A nanobody interface with a cupin domain protein

The target was a cupin type-1 domain-containing protein from Alphaproteobacteria, possibly a single domain of it. The site joined a helix, strands and loops, and was rich in aromatic side chains.

Target sequence: MDQPEPHHLPPSTPFPNSPLPLLVYHDALPSDPAAVESLFARHGWTAAWVNGVYPFHHWHSSAHEVLGCTRGQARLRLGGPEGLLLDAIPGTVLVIPAGVAHCNEGSSPDFQVVGATDGGRDYDIVRGAPTARQRENLATLPLPKSDPVHGPGGPLPRLWRT

Starting nanobody sequence: QVQLVESVGGLVQPGDSLRLSCAASGPFIHGLPYAWFRQVPGKEREFVSHIQQGFPAEYADSVEGRFTISRDSAKRTVYLQMNTLAPEDTAAYYCAARRNRFGDIYKSENYDSWGQGTLVTVSS

Modelled complex:
Amino acid sequence: MDQPEPHHLPPSTPFPNSPLPLLVYHDALPSDPAAVESLFARHGWTAAWVNGVYPFHHWHSSAHEVLGCTRGQARLRLGGPEGLLLDAIPGTVLVIPAGVAHCNEGSSPDFQVVGATDGGRDYDIVRGAPTARQRENLATLPLPKSDPVHGPGGPLPRLWRT
Amino acid sequence: QVQLVESVGGLVQPGDSLRLSCAASGPFIHGLPYAWFRQVPGKEREFVSHIQQGFPAEYADSVEGRFTISRDSAKRTVYLQMNTLAPEDTAAYYCAARRNRFGDIYKSENYDSWGQGTLVTVSS
Repeated sequence: MDQPEPHHLPPSTPFPNSPLPLLVYHDALPSDPAAVESLFARHGWTAAWVNGVYPFHHWHSSAHEVLGCTRGQARLRLGGPEGLLLDAIPGTVLVIPAGVAHCNEGSSPDFQVVGATDGGRDYDIVRGAPTARQRENLATLPLPKSDPVHGPGGPLPRLWRT
Repeated sequence: QVQLVESVGGLVQPGDSLRLSCAASGPFIHGLPYAWFRQVPGKEREFVSHIQQGFPAEYADSVEGRFTISRDSAKRTVYLQMNTLAPEDTAAYYCAARRNRFGDIYKSENYDSWGQGTLVTVSS
């Protein structure tokens, strides 16, 4: 079973980030976006979409998110402007806890991810500090029961223990 | 292939309200940006409203304050609530979606899926 790289991203004003680690898998996907959607959906990560990543720092208060790169490449900044710099290439998977800022700092024209959320939750897009409601969302959002790549027996439920 | 189907429009009186719906189906439709456009015969399609998950709704100046766009992700449906209708609102109304969530929301060429259109007539 492939193990992800965990990255702990502390708060970086104005971004809350998360005590839960960002999880990064390498070379962990089929190439076809429909197969990636099926993989994520089998493990409870649904409401899939296909697109790029916004070129501004943003985070979600209401959902944990998975991104799977299927085409092209991007330089992604995680955890705010001084945060982790990561190259996303086909097969790269990012499991992004609610609160963790992410930004596309440059990508090939064909850069493509399949995105999904734990439980298929709708997400907000927040560019600044959390409001009181957004802080409540972060505090009450359930932990996923399943790893998007490996399922309920995978690394995520262990790595995201509180 | 995203498919969009608008509700039936109607004939209404000035000052009336009407709600249009747009049902979406197809692969990867969650979180797509949607817009409403309208067209008077002999004129180009005109931007009316845009909705995108996580962003404020956008409106043409001519409808702002009177029209409200909303979505129901569970039903995969977009709505346009049209209040205080006037004869100048008479048009064919089109629901549109775009896969690329980057780009100019006001340009019809940035939308790759379109409904068949539905006629709204406000009597004069």

Residues are numbered sequentially along each chain, without an antibody scheme. In the starting design, binder CDR1 met target Pro33, Ala34, Glu37 and Ala47 to Val50, while CDR3 lay along Trp49 to Pro55 and reached Tyr123. CDR2 touched target Tyr54, Phe56, Tyr123 and Ile125, and the framework met Asp122.

Each round made one or two swaps in the binder and compared the result with the incumbent, the best design so far. The structures and binding effects described here may be plausible, but all were computed and none was measured.

Round 1. Glycine 54 to leucine was paired with arginine 101 to valine. In CDR2, Gly54 had grazed target Tyr123, Asp124 and Ile125. In CDR3, Arg101 had rested against target Trp49, Asn51 and Tyr54, hydrogen bonding to Tyr123 and the Gly52 backbone. The variant scored below the incumbent and could not be placed reliably. Valine lacks arginine's reach and hydrogen-bond donors, a plausible cost, although either swap could have been responsible.

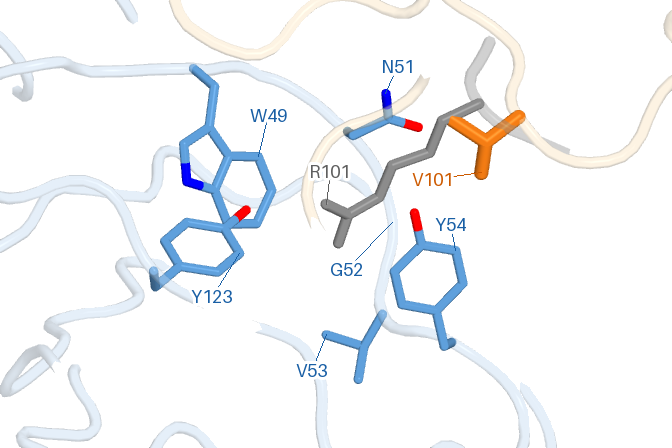
Arginine 101 to valine, overlaid on the earlier pose, with the old side chain gray, the new one orange and target residues, including Trp49, Tyr54 and Tyr123, blue. The close-ups each come from a single predicted structure, whose polar contacts are dashed; the discussion ignores those that don't recur across predictions.

Round 2. The swaps were phenylalanine 28 to histidine and glycine 54 to aspartate. Phe28, in CDR1, had nestled among target Pro33, Ala34, Glu37, Ala48, Trp49 and Val50, while Gly54 lay near target Asp124. The modelled interface deteriorated, leaving the pose uncertain. Histidine may have been too polar for this largely nonpolar patch, or the new aspartate may have repelled Asp124.

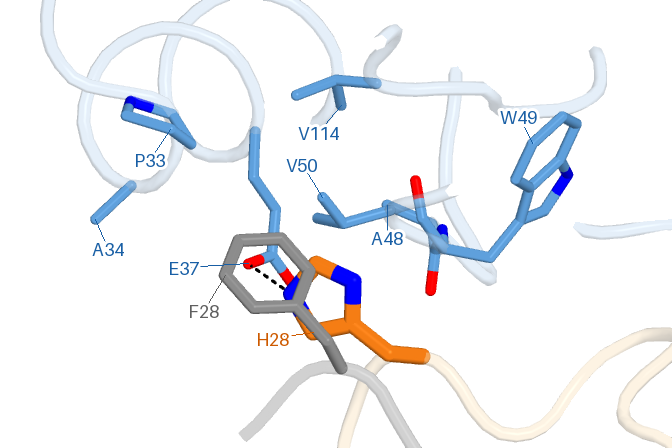
Phenylalanine 28 to histidine, with target Pro33, Glu37, Trp49 and Val50.

Round 3. Arginine 101 to phenylalanine was tried alone, at the position linking target Trp49, Asn51, Gly52, Tyr54 and Tyr123. This design scored below the incumbent, and its contacts were unresolved. A phenyl ring can pack against aromatic neighbours but cannot replace arginine's hydrogen bonds, which suggested that bulk was insufficient here.

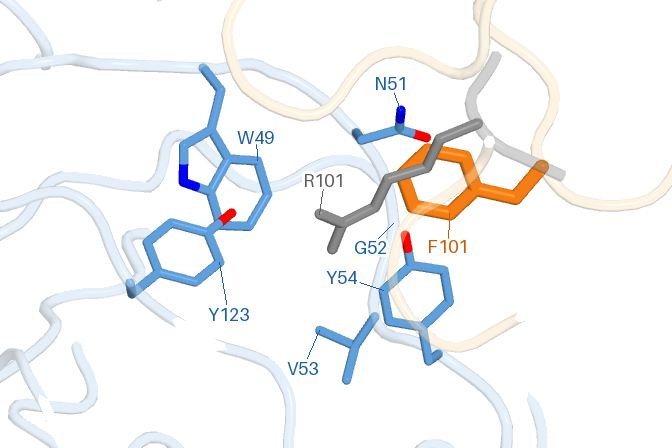
Arginine 101 to phenylalanine, with target Trp49, Gly52, Tyr54 and Tyr123.

Round 4. Proline 33 to valine in CDR1 accompanied serine 108 to glutamate in CDR3. Neither original residue had touched the target consistently. The modelled interface improved, and both swaps were carried forward. The new residues also lacked steady contacts, so direct interactions did not explain the gain. A change in loop conformation was possible, but neither swap could be credited separately.

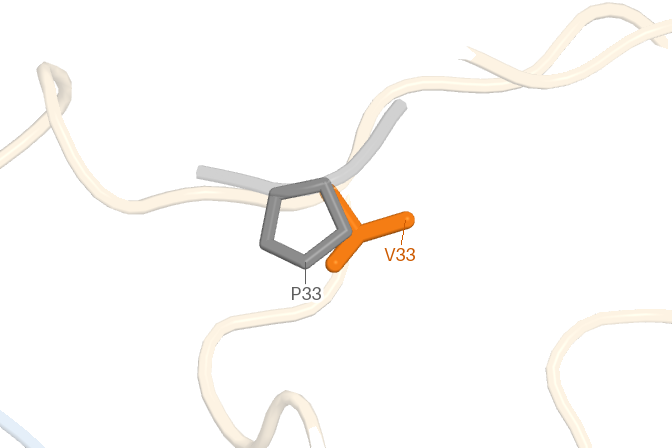
Proline 33 to valine in the binder, with no target residue close enough to draw.

Round 5. Histidine 30 to phenylalanine was combined with glycine 54 to serine. His30, in CDR1, had leaned on target Ala47, and Gly54 had skimmed the loop around target Asp124. The pair scored far below the incumbent and gave no dependable pose. Losing histidine's polar ring or crowding position 54 could each have contributed.

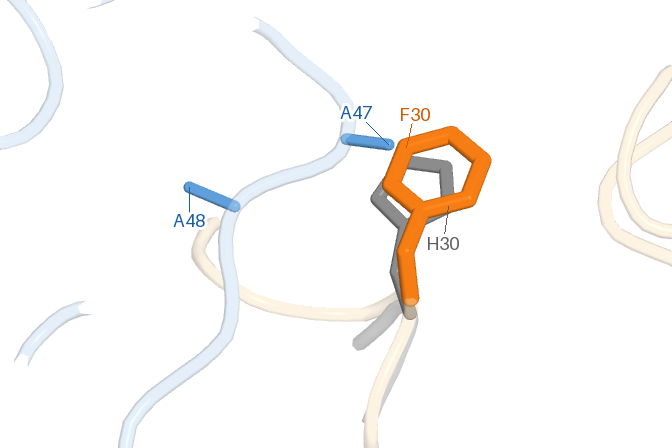
Histidine 30 to phenylalanine, beside target Ala47 and Ala48.

Round 6. Glycine 31 to threonine altered a CDR1 residue that had only brushed target Trp49 and Asn51. The modelled interface deteriorated sharply, and no clear placement emerged. Glycine fits tight spaces and permits unusual backbone angles, and branched threonine may have compromised either property.

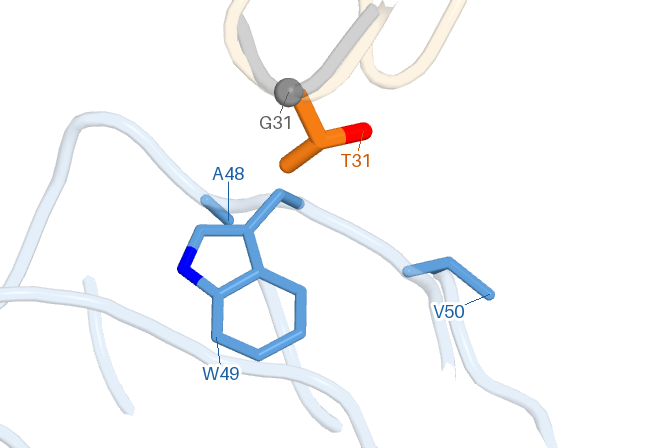
Glycine 31 to threonine, overlaid on the earlier pose near target Ala48, Trp49 and Val50.

Round 7. Phenylalanine 102 to tyrosine added a hydroxyl to a CDR3 ring that had lain against target Gly52, Tyr54 and Pro55. The result scored below the incumbent. Its pose was unsettled, but the hydroxyl may have needed room or a polar partner that this loop did not offer.

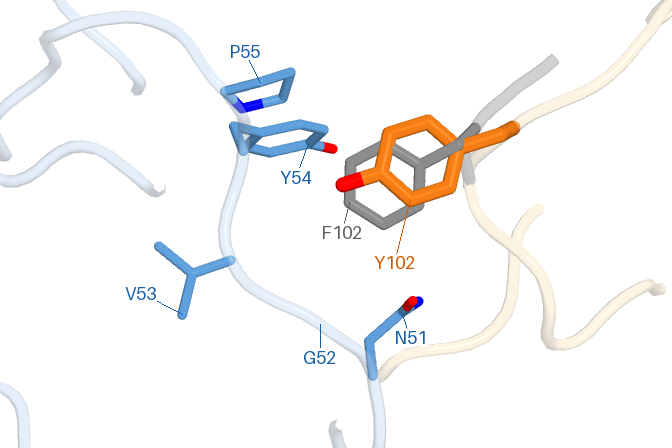
Phenylalanine 102 to tyrosine, alongside target Asn51 to Pro55.

Round 8. Phenylalanine 28 to tryptophan came with glycine 54 to lysine. Phe28 had sat between the target helix and Ala48 to Val50, and Gly54 at the edge of target Tyr123 to Ile125. A large deterioration of the modelled interface followed, with no trustworthy pose. Both swaps added bulk, so crowding at either position was a reasonable explanation.

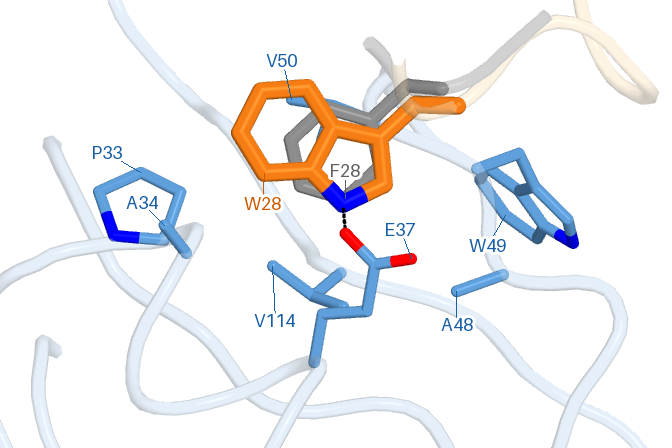
Phenylalanine 28 to tryptophan, among target Pro33, Glu37, Trp49 and Val114.

Round 9. This round changed glutamine 53 to leucine and glycine 103 to leucine. Gln53, in CDR2, had touched target Tyr123, whereas Gly103, in CDR3, had no lasting contact. The variant scored above the incumbent and replaced it. Leu53 lay against target Asp122 as well as Tyr123, while Leu103 found no steady partner. Broader packing by a nonpolar side chain may have helped, though an indirect effect of Leu103 remained possible.

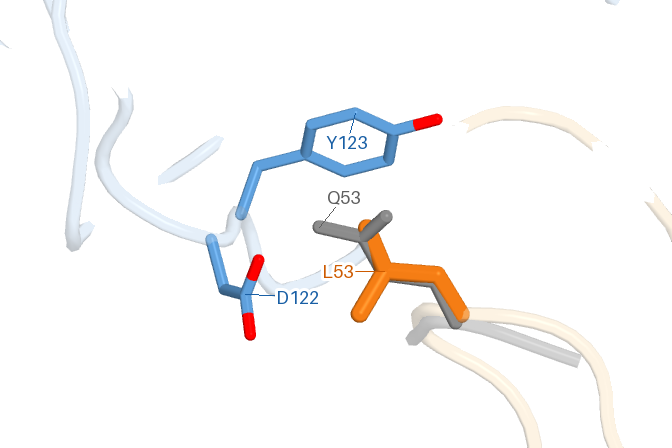
Glutamine 53 to leucine, beside target Asp122 and Tyr123.

Round 10. Glycine 31 to leucine was tested with phenylalanine 55 to tyrosine. Gly31 had lightly touched target Trp49 and Asn51, and Phe55, in CDR2, had pressed against target Tyr54 and Ile125. The design scored far below the incumbent, and its position on the target was uncertain. This fitted a need for glycine at position 31, but the added hydroxyl could also have mattered.

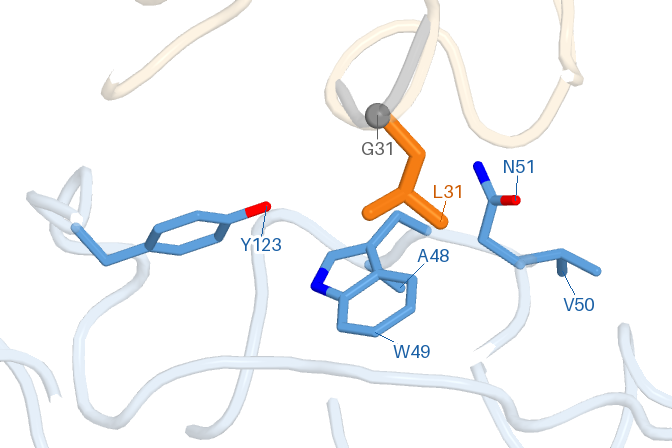
Glycine 31 to leucine, overlaid on the earlier pose near target Trp49, Asn51 and Tyr123.

Round 11. The swaps were isoleucine 29 to tyrosine and arginine 101 to lysine. Ile29, in CDR1, had no regular target partner, while Arg101 had retained its packing and its bonds to target Gly52 and Tyr123. The modelled interface deteriorated greatly, and new contacts could not be assigned. Lysine keeps the charge but lacks the flat guanidinium group, so charge alone may have been inadequate, unless Tyr29 caused the loss.

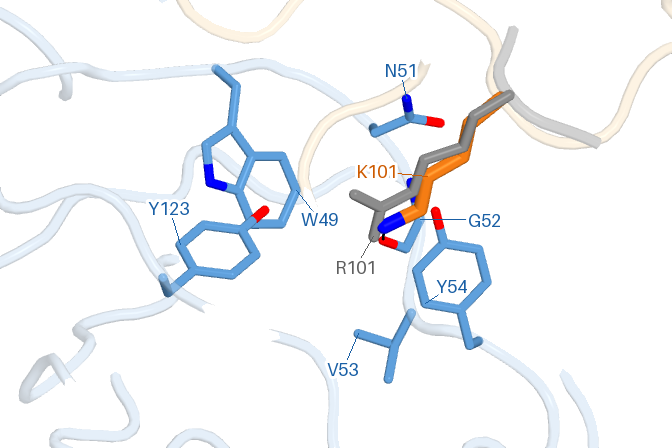
Arginine 101 to lysine, with target Trp49, Gly52, Tyr54 and Tyr123.

Round 12. Phenylalanine 28 to tyrosine was made alone, where the ring had contacted target Pro33, Glu37, Ala48, Trp49 and Val50. It scored far below the incumbent, without a reliable pose. Because only a hydroxyl had been added, the patch appeared intolerant of extra length or polarity, consistent with the histidine and tryptophan variants.

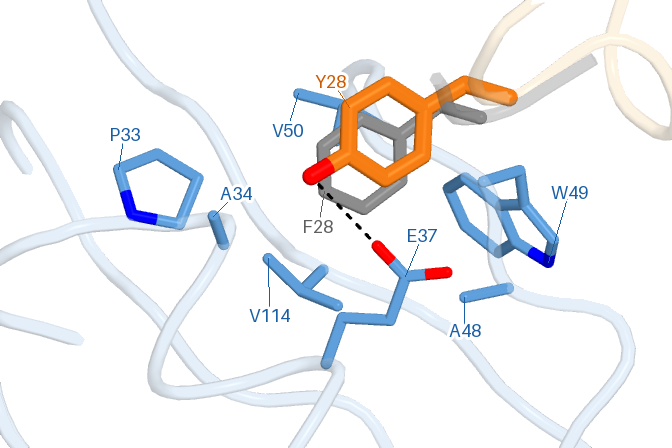
Phenylalanine 28 to tyrosine, among target Pro33, Glu37, Trp49 and Val50.

Round 13. Arginine 98 to methionine removed a charge from a CDR3 position with no persistent target contact. The modelled interface improved, and this variant became the incumbent. Met98 made no steady contact either, but binder Arg101 gained a hydrogen bond to target Tyr54. The swap may therefore have acted indirectly, by letting CDR3 settle differently.

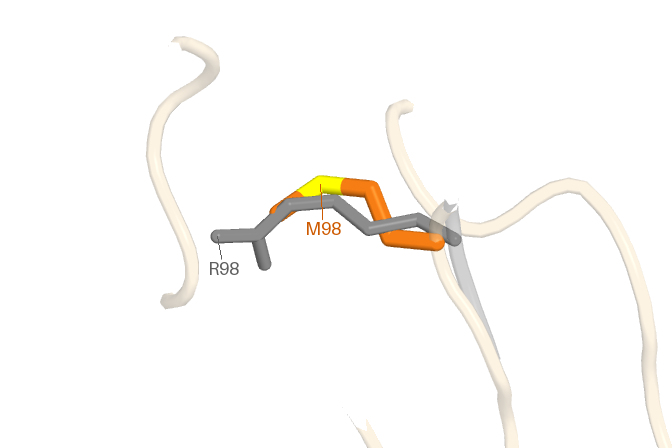
Arginine 98 to methionine, with no target residue near enough to show.

Round 14. Histidine 30 to asparagine replaced the ring resting on target Ala47 with a smaller amide. The variant scored far below the incumbent, and its docking was ambiguous. Together with round 5, this suggested that histidine's combination of shape and polarity mattered, although its modest contact did not explain so large a loss.

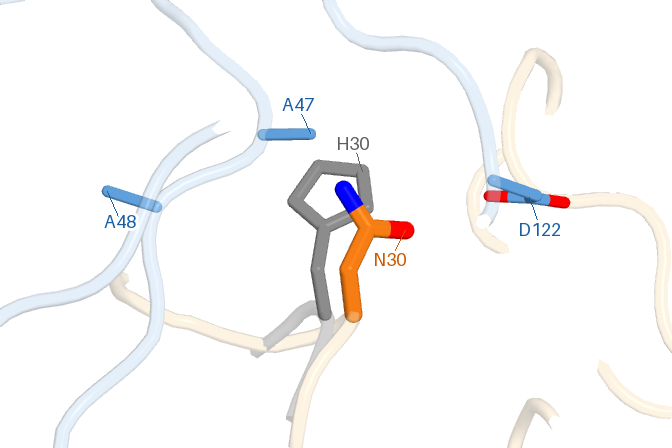
Histidine 30 to asparagine, overlaid on the earlier pose near target Ala47, Ala48 and Asp122.

Round 15. Phenylalanine 28 to tyrosine was paired with arginine 101 to asparagine. The patch around Phe28 had come to include target Val114, and Arg101 had bonded to target Gly52, Tyr54 and Tyr123. The modelled interface deteriorated severely. Tyr28 hydrogen bonded to the backbone of target Pro33 and Ala34 but lost Val114. Asn101 bonded to target Asn51 and Tyr54 but lost Trp49, Gly52 and Tyr123. The new hydrogen bonds apparently did not compensate for the lost packing and reach.

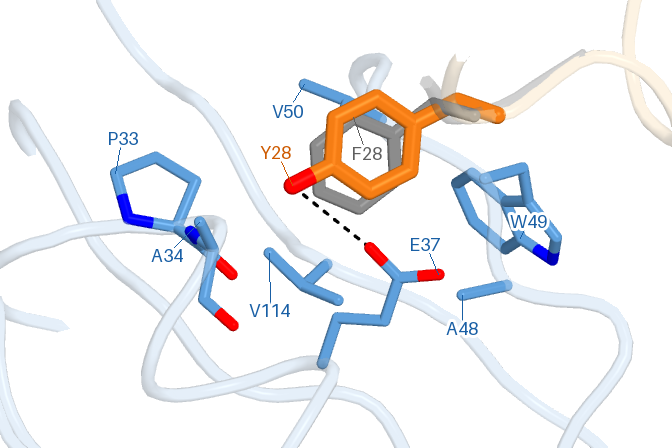
Phenylalanine 28 to tyrosine, with target Pro33, Ala34, Trp49 and Val114.

Round 16. Valine 33 to alanine accompanied leucine 53 to glutamine. Val33 had lacked stable target contacts, while Leu53 had covered target Asp122 and Tyr123. The pair scored far below the incumbent. Ala33 likewise had no steady partner, and Gln53 bonded to the Tyr123 backbone, but binder Arg101 lost its packing against Trp49 and its bond to Tyr123. One or both of the replaced residues may have helped to position that arginine.

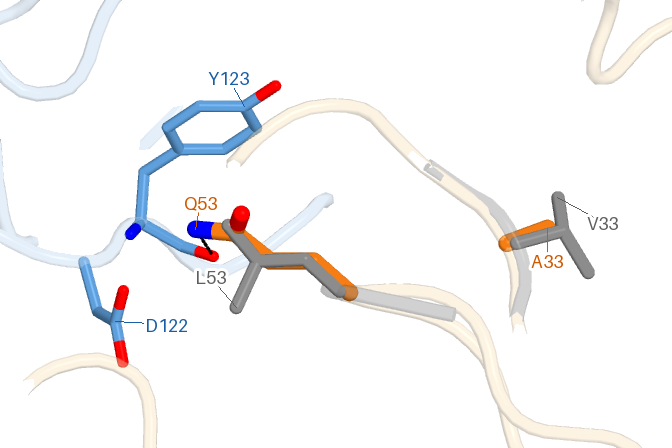
Leucine 53 to glutamine and valine 33 to alanine, with target Asp122 and Tyr123.

The best design overall was the incumbent from round 13. It carried proline 33 to valine, glutamine 53 to leucine, arginine 98 to methionine, glycine 103 to leucine and serine 108 to glutamate. It scored far above the starting design, and its interface was predicted with moderate confidence.

Final nanobody sequence: QVQLVESVGGLVQPGDSLRLSCAASGPFIHGLVYAWFRQVPGKEREFVSHIQLGFPAEYADSVEGRFTISRDSAKRTVYLQMNTLAPEDTAAYYCAAMRNRFLDIYKEENYDSWGQGTLVTVSS

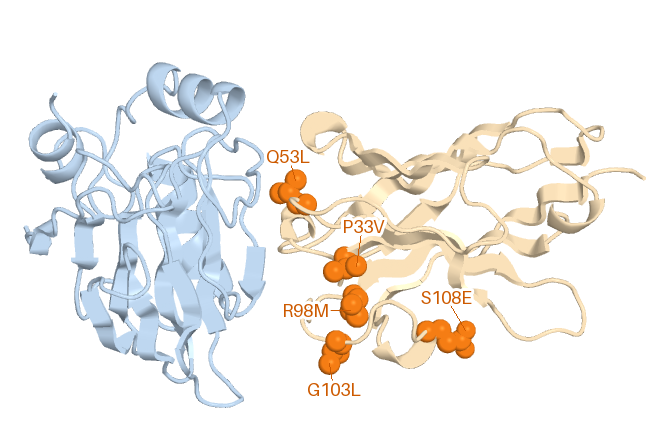
The whole final complex, with the target pale blue, the binder pale orange and side chains that differ from the start as orange spheres.

Against this target, the predictions favored a binder built around Phe28 and Arg101. Position 28 suited a plain phenyl ring in the patch formed by target Pro33, Glu37, Ala48 to Val50 and Val114. Position 101 suited arginine, which was long enough to lie against target Trp49 while hydrogen bonding to Gly52, Tyr54 and Tyr123. Binder Phe55 and Phe102 supplied aromatic packing around target Tyr54, and Leu53 supplied aliphatic packing at Tyr123. Binder Gln52 and Ser73, which were never varied, hydrogen bonded to target Tyr54 and Asp122, respectively.

The predictions also favored keeping binder His30 and Gly31, despite their sparse contacts. They disfavored hydroxyls on Phe28 or Phe102 and every tested design lacking Arg101. Retaining Gly54 looked prudent, although it was only ever changed alongside another residue. The predicted gains came from designs that left the central side chains intact and mostly altered loop positions without steady target contacts, among which only Met98 was tested alone.